An antibody Fv against a Eubacteriales Hpt domain-containing protein

Our target was an Hpt domain-containing protein from Eubacteriales: MCFSQLLVLIGVDAPDAVARFGGQEALLRRFLLKFPQDPTFGALDAAHNAGDIEALTRQVHTLKGVTANLGLAPLSRLAADYLAALRAGTPLSALDAQYQALCAEYRRVTEAIVQFSAGNPA

Our starting binder was this antibody Fv: VH: EVQLVQSGAEVKKPGASVKVSCKASGYTFTFYSMHWVRQAPGQGLEWIGYIDPKDGTTTYRRKFQGRVTMTADTSTSTVYMELSSLRSEDTAVYYCARFNYGTLAFDYWGQGTLVTVSS VL: DVQVTQSPSSLSASVGDRVTITCRSSQSISEFIAIYGLSWYLHKPGKAPQLLIYEADNRASGVPDRFSGSGSGTDFTLTISSLQPEDFATYYCQQLDGARVTFGQGTKVEIK

Modelled complex:
Amino acid sequence: MCFSQLLVLIGVDAPDAVARFGGQEALLRRFLLKFPQDPTFGALDAAHNAGDIEALTRQVHTLKGVTANLGLAPLSRLAADYLAALRAGTPLSALDAQYQALCAEYRRVTEAIVQFSAGNPA
Amino acid sequence: EVQLVQSGAEVKKPGASVKVSCKASGYTFTFYSMHWVRQAPGQGLEWIGYIDPKDGTTTYRRKFQGRVTMTADTSTSTVYMELSSLRSEDTAVYYCARFNYGTLAFDYWGQGTLVTVSS
Amino acid sequence: DVQVTQSPSSLSASVGDRVTITCRSSQSISEFIAIYGLSWYLHKPGKAPQLLIYEADNRASGVPDRFSGSGSGTDFTLTISSLQPEDFATYYCQQLDGARVTFGQGTKVEIK
């Protein structure tokens, strides 16, 4: 799988994302390949499981920002919608489906990136 | 061995232009962008901009926009930086630096070129 | 445009001292971009800068173990655990944001 195929698979609009990195696809690639190593989602999941709404809200906000910068549009939208629900005071019990959708998309994206990295060592 | 060798020192009058060269060797020239950084006397490092020799893409720091032009000649593996409308505050040592996409940092630097702007 | 504030501007220390230099990137940059785009350089008079740390906490090849980097959010630290005579230099942090680069103003380390 080449890098352009990876971008399609994980839902990145390549021209828009590359433009945010000064037209340098190699910069986008480097940051995107680092994304699975970012601790935000691990901290987010830990906060969710502890019921720590304040920490969860901070981590979801961070995830939204990171994914927007990388052009991960479906994941960023899921993070944005979940963040809005948390800020509205919606209890976690009412958000389980939304949370599971966020986790599933995160896993789909990061597993695709990890597999690409394994097939394309730098 | 990666090497970046710059052209020699220049003395210029205000209003003139200077063109500094940076010849690269020891690596595939088009795989790395080349940045320019300067240091005026008693000052810190100041980023000027970069060129990607693969396709000629450039980005310049706003304060230099309109006064700086970077070009690359892939046949000689050489990058050029031209700064026009020189002022005394442009007196500095100018460095070329290779950007490594694996580290997101500058791993090799030229020896520096002193440009002196004086009346 | 990302702003980068480095502190202190200078310091004096003895051989064997622990030295800490801080660098703060402006809050407009995401923390993910800030961490992976943050590097540290050593610069001695008459020489080109030398890369010490990249991606906030990775030592560059050949850099001694006494140099370490760390960061949280947009606040980053370079630590020299036991200052050596050859560590007399000016240190710069560098922030990459997109394709643009900003250097901190530098920290001059003088050995007593």

The site was largely helical, with hydrophobic target residues such as F21, L27 and F31, the positively charged R30 and K34, and a loop from G22 to Q24. I'll mark binder residues VH or VL, numbered sequentially along each chain; all others belong to the target. Every structure and binding effect here was computed, and none was measured.

Step 1. We began with VL A99L in CDR-L3, where alanine only grazed target F21, G22, Q24 and L27. For binding to the target, this substitution was predicted to be harmful, and the starting design remained the current lead. The variant could not be placed reliably on the target, so crowding by leucine was only a guess.

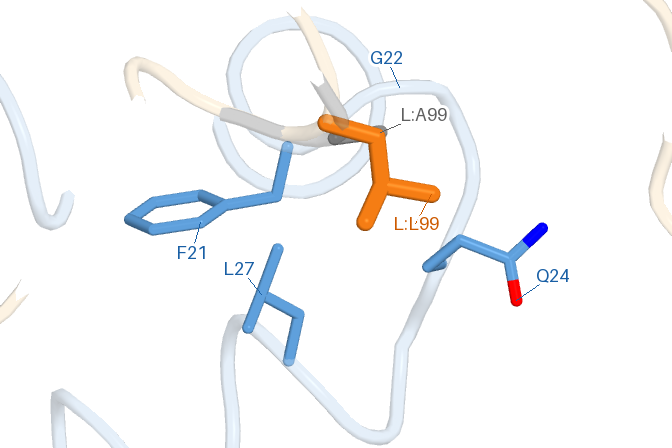
VL A99L is shown with target F21, G22, Q24 and L27, with the old side chain gray, the new one orange and target residues blue. Only one of the repeated predictions is pictured each time, with dashes for its possible hydrogen bonds; a bond that most other predictions lack is treated as absent in the text.

Step 2. VL I33W, in CDR-L1, replaced an isoleucine resting against target F21 and F31. Predicted binding went sharply down against the current lead. Again no dependable arrangement emerged, leaving no contacts to inspect. Tryptophan's fused rings may have been more than this spot could hold.

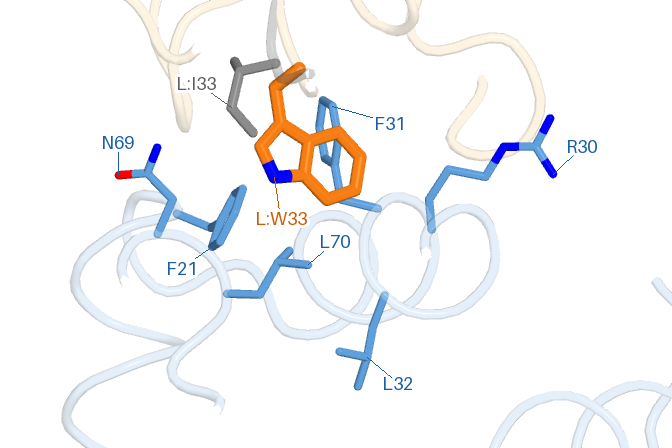
VL I33W, laid onto the earlier design's pose, is shown with target F21, R30, F31, L32, N69 and L70.

Step 3. VH G102E changed a CDR-H3 glycine whose backbone hydrogen-bonded to target R30. Modelled affinity increased, and this variant became the current lead. Glutamate kept the backbone bond and added a salt bridge to the same arginine. That pairing of opposite charges probably supplied the gain.

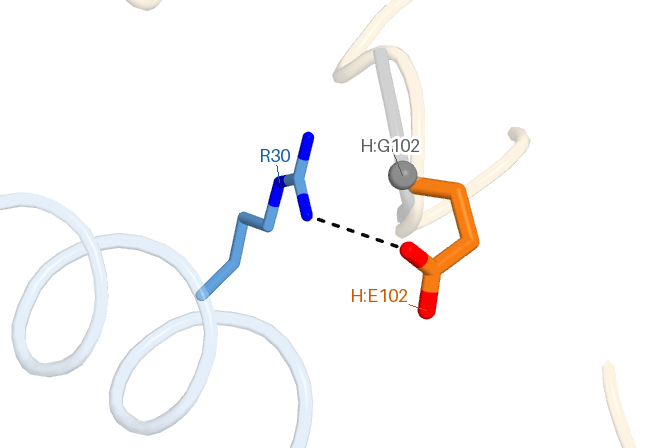
VH G102E is shown with target R30.

Step 4. VL Y36F removed the hydroxyl from a CDR-L1 tyrosine lying against target F31 and K34. In silico, affinity was on par with the current lead, which kept its tyrosine. Phenylalanine touched the same residues, and VL E55 gained packing against target K34. The hydroxyl apparently mattered little.

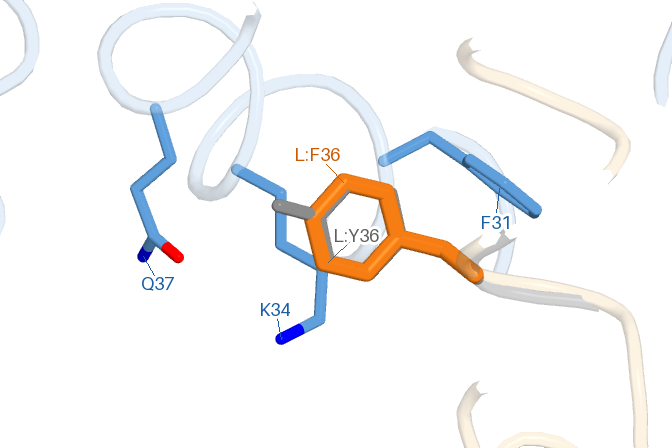
VL Y36F is shown with target F31, K34 and Q37.

Step 5. VL G98L put a side chain on a CDR-L3 glycine that only brushed target R20, F21 and L27. Think of this one as a large upgrade to predicted binding; it joined the current lead. Leucine settled against target R20, F21 and N69, while neighbouring VL A99 now leaned on target F21. It likely filled space that glycine had left open, burying nonpolar surface.

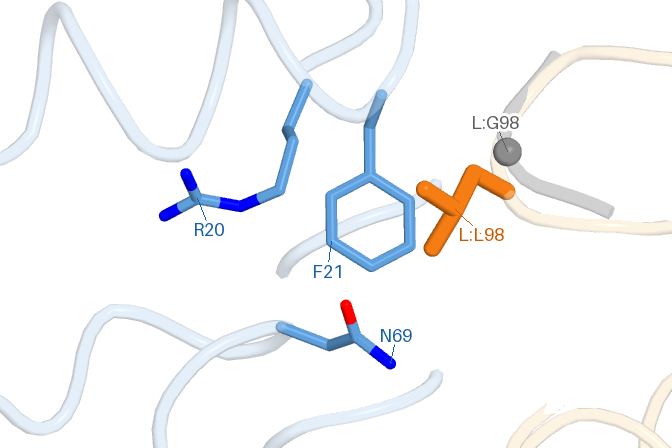
VL G98L is shown with target R20, F21 and N69.

Step 6. VL E55R reversed the charge of a CDR-L2 glutamate that formed salt bridges with target R30 and K34. For computed binding, this was very harmful, and glutamate stayed. Arginine found no lasting partner. The salt bridges were gone, and the target's positive charges presumably repelled the new side chain.

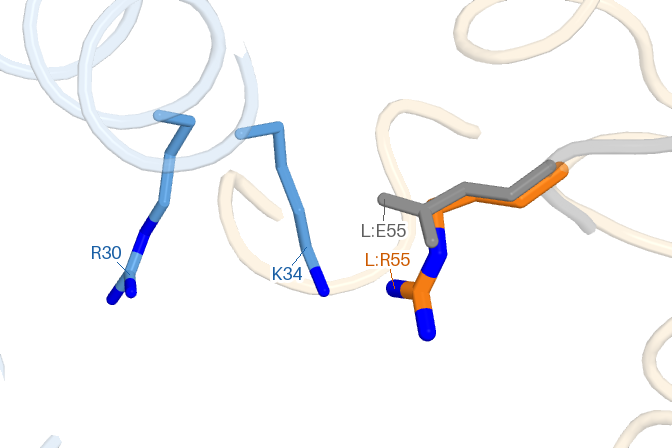
VL E55R is shown with target R30 and K34.

Step 7. VL A99L came up again, now with VL L98 next door and the alanine resting on target F21. Predicted binding fell far below that of the current lead. The new leucine reached target F21, G22, Q24 and L27, but VH S33 lost a hydrogen bond to target Q24, and VL L98 lost its packing on target R20. The extra bulk seemed to make contacts at the expense of better ones.

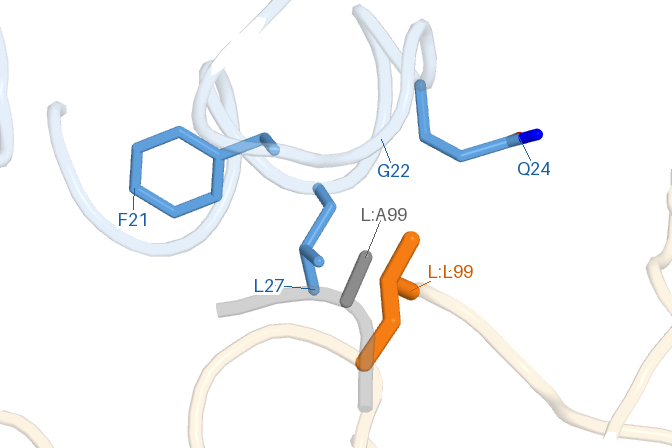
VL A99L is shown with target F21, G22, Q24 and L27.

Step 8. VL F32K replaced a CDR-L1 phenylalanine nestled among target F31, K34, F35, D38, V66 and L70. Modelled affinity decreased steeply relative to the current lead. Lysine made no persistent contact, although VL I33 picked up target V66. A flexible, charged chain was probably a poor replacement for a ring on this largely hydrophobic patch.

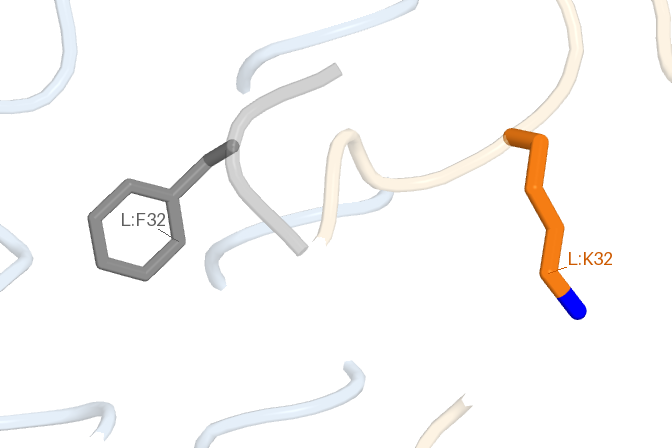
VL F32K is shown with the old binder laid onto the new pose and no target residue near enough to draw.

Step 9. VL I33N put a polar amide where isoleucine, by this point, rested only on target F31. In silico, affinity declined relative to the current lead. Asparagine merely skimmed target F31 and N69. VL Y36 gained a hydrogen bond to target Q37, but VL F32 let go of target L70, and VL L98 of target R20. Losing a hydrophobic side chain appeared to loosen the surrounding packing.

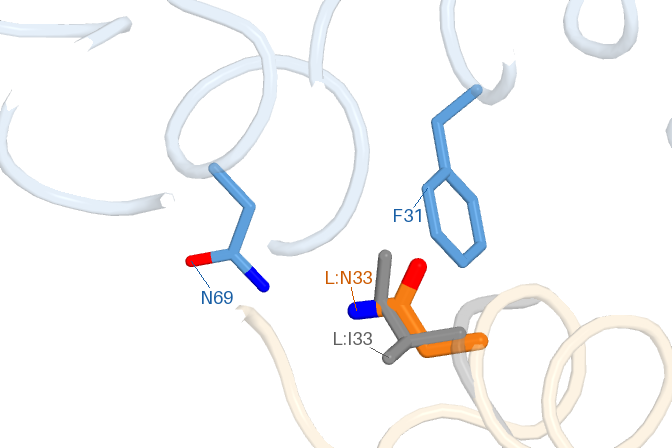
VL I33N is shown with target F31 and N69.

Step 10. VL I33F exchanged that same isoleucine, still against target F31, for an aromatic residue. This was an upgrade to predicted binding, and it was carried into the current lead. Phenylalanine spanned target F21, F31, V66, N69 and L70. Its single ring plausibly covered more hydrophobic surface than isoleucine or asparagine, without needing as much room as tryptophan.

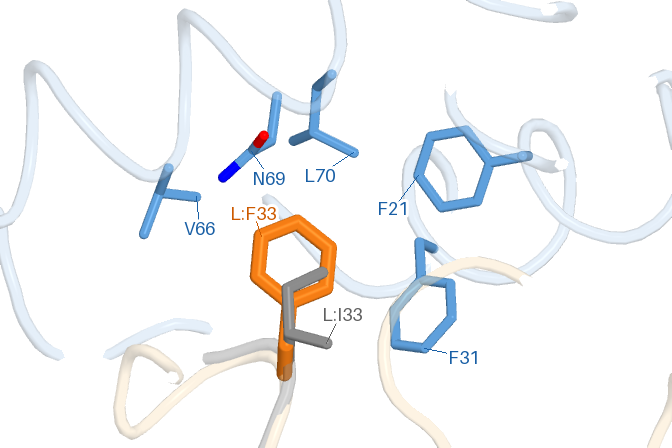
VL I33F is shown with target F21, F31, V66, N69 and L70.

Step 11. VL A99P took us back to the alanine against target F21. For binding, the substitution was predicted to be harmful, so alanine stayed. Proline sat against target G22 instead, while VL L98 gained contacts with target L27 and F31. Proline's constrained backbone may have reshaped the loop; like leucine, it seemed to disturb a fit that alanine allowed.

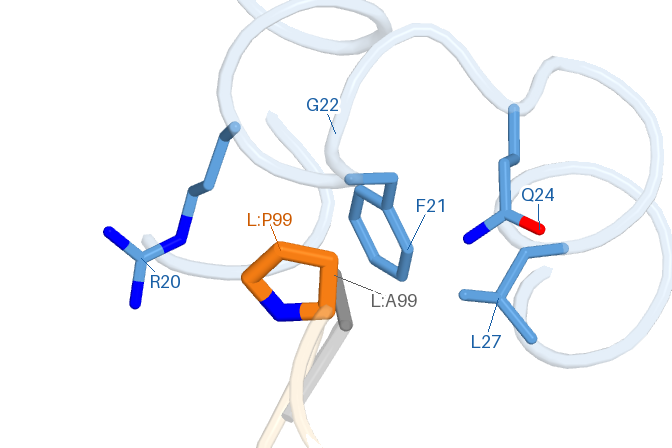
VL A99P is shown with target R20, F21, G22, Q24 and L27.

Step 12. VH T59S trimmed a methyl group from a CDR-H2 threonine that scarcely reached target G22. Computed binding was essentially flat against the current lead, which kept threonine. Serine had no consistent contact, suggesting there had been little to lose at this edge.

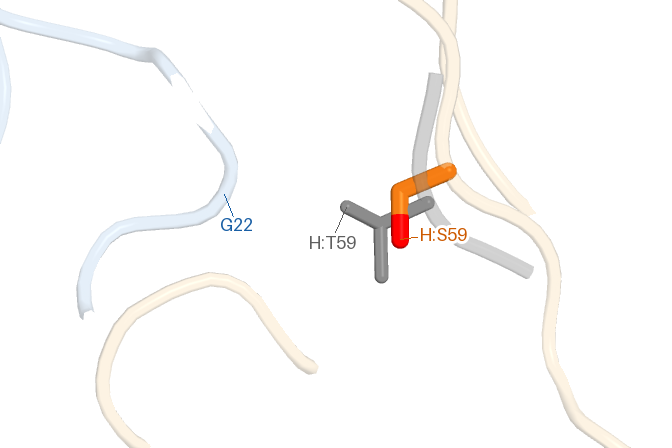
VH T59S is shown with target G22.

Step 13. VH F31S changed a CDR-H1 phenylalanine that had no sustained contact with the target. Modelled affinity roughly matched the current lead, and the substitution was not kept. Serine did not engage the target either, so this position probably lay outside the interface.

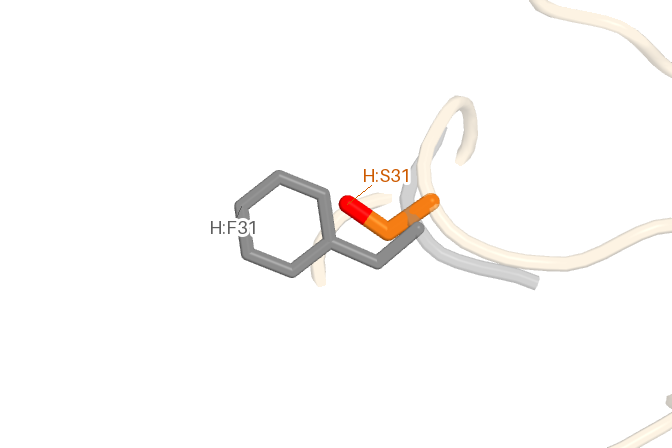
VH F31S is shown with no target residue near enough to draw.

Step 14. VH Y101E replaced a CDR-H3 tyrosine that hydrogen-bonded to target Q24 and lay across target Q24, A26 and L27. In silico, affinity declined relative to the current lead. Glutamate retained only the contact with target A26. Unlike VH E102 beside it, it formed no salt bridge, likely leaving nothing to offset the lost ring and hydrogen bond.

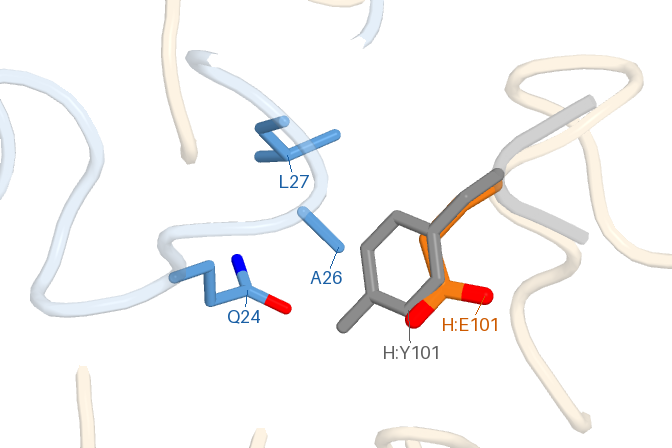
VH Y101E is shown with target Q24, A26 and L27.

Step 15. VH L104W enlarged a CDR-H3 leucine sitting against target R30 and F31. Think of it as a large downgrade to predicted binding; the current lead kept leucine. Tryptophan touched target L27 and K34 as well as R30 and F31, so the contacts alone did not explain the loss. Its bulk may have strained the fit.

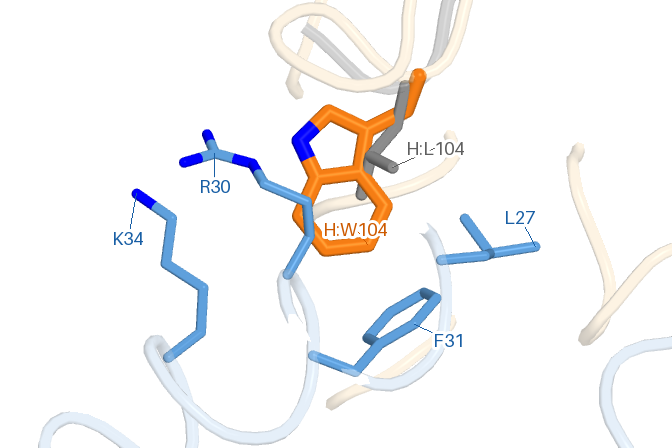
VH L104W is shown with target L27, R30, F31 and K34.

The best design of the series carried VH G102E, VL G98L and VL I33F. It ranked far above the start in predicted binding, and its interface was modelled with confidence.

Here is its sequence: VH: EVQLVQSGAEVKKPGASVKVSCKASGYTFTFYSMHWVRQAPGQGLEWIGYIDPKDGTTTYRRKFQGRVTMTADTSTSTVYMELSSLRSEDTAVYYCARFNYETLAFDYWGQGTLVTVSS VL: DVQVTQSPSSLSASVGDRVTITCRSSQSISEFFAIYGLSWYLHKPGKAPQLLIYEADNRASGVPDRFSGSGSGTDFTLTISSLQPEDFATYYCQQLDLARVTFGQGTKVEIK

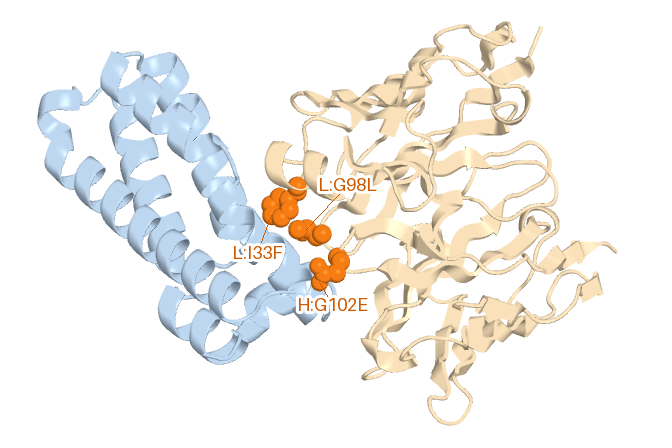
The whole final complex is shown with the target pale blue, the binder pale orange and the side chains that differ from the start as orange spheres.

So what did this target want from a binder? The predictions favored hydrophobic cover around target F21, F31 and V66, with phenylalanines at VL 32 and 33 and leucine at VL 98. They also favored acidic partners for the positive charges, with VL E55 bridging target R30 and K34, and VH E102 pairing with target R30. By the target's loop, they preferred tyrosine at VH 101, offering both a ring and a hydrogen bond to Q24. VH S33, VH Y50, VH F99 and VL L96 also made contacts but were never varied, while VL 36, VH 31 and VH 59 tolerated the substitutions tried.

The predictions argued against positive charge at VL 32 or 55, asparagine at VL 33 and glutamate at VH 101. They also disfavored tryptophan at VL 33 or VH 104, and preferred alanine at VL 99 to leucine or proline. A larger side chain seemed to help only where there was room for it.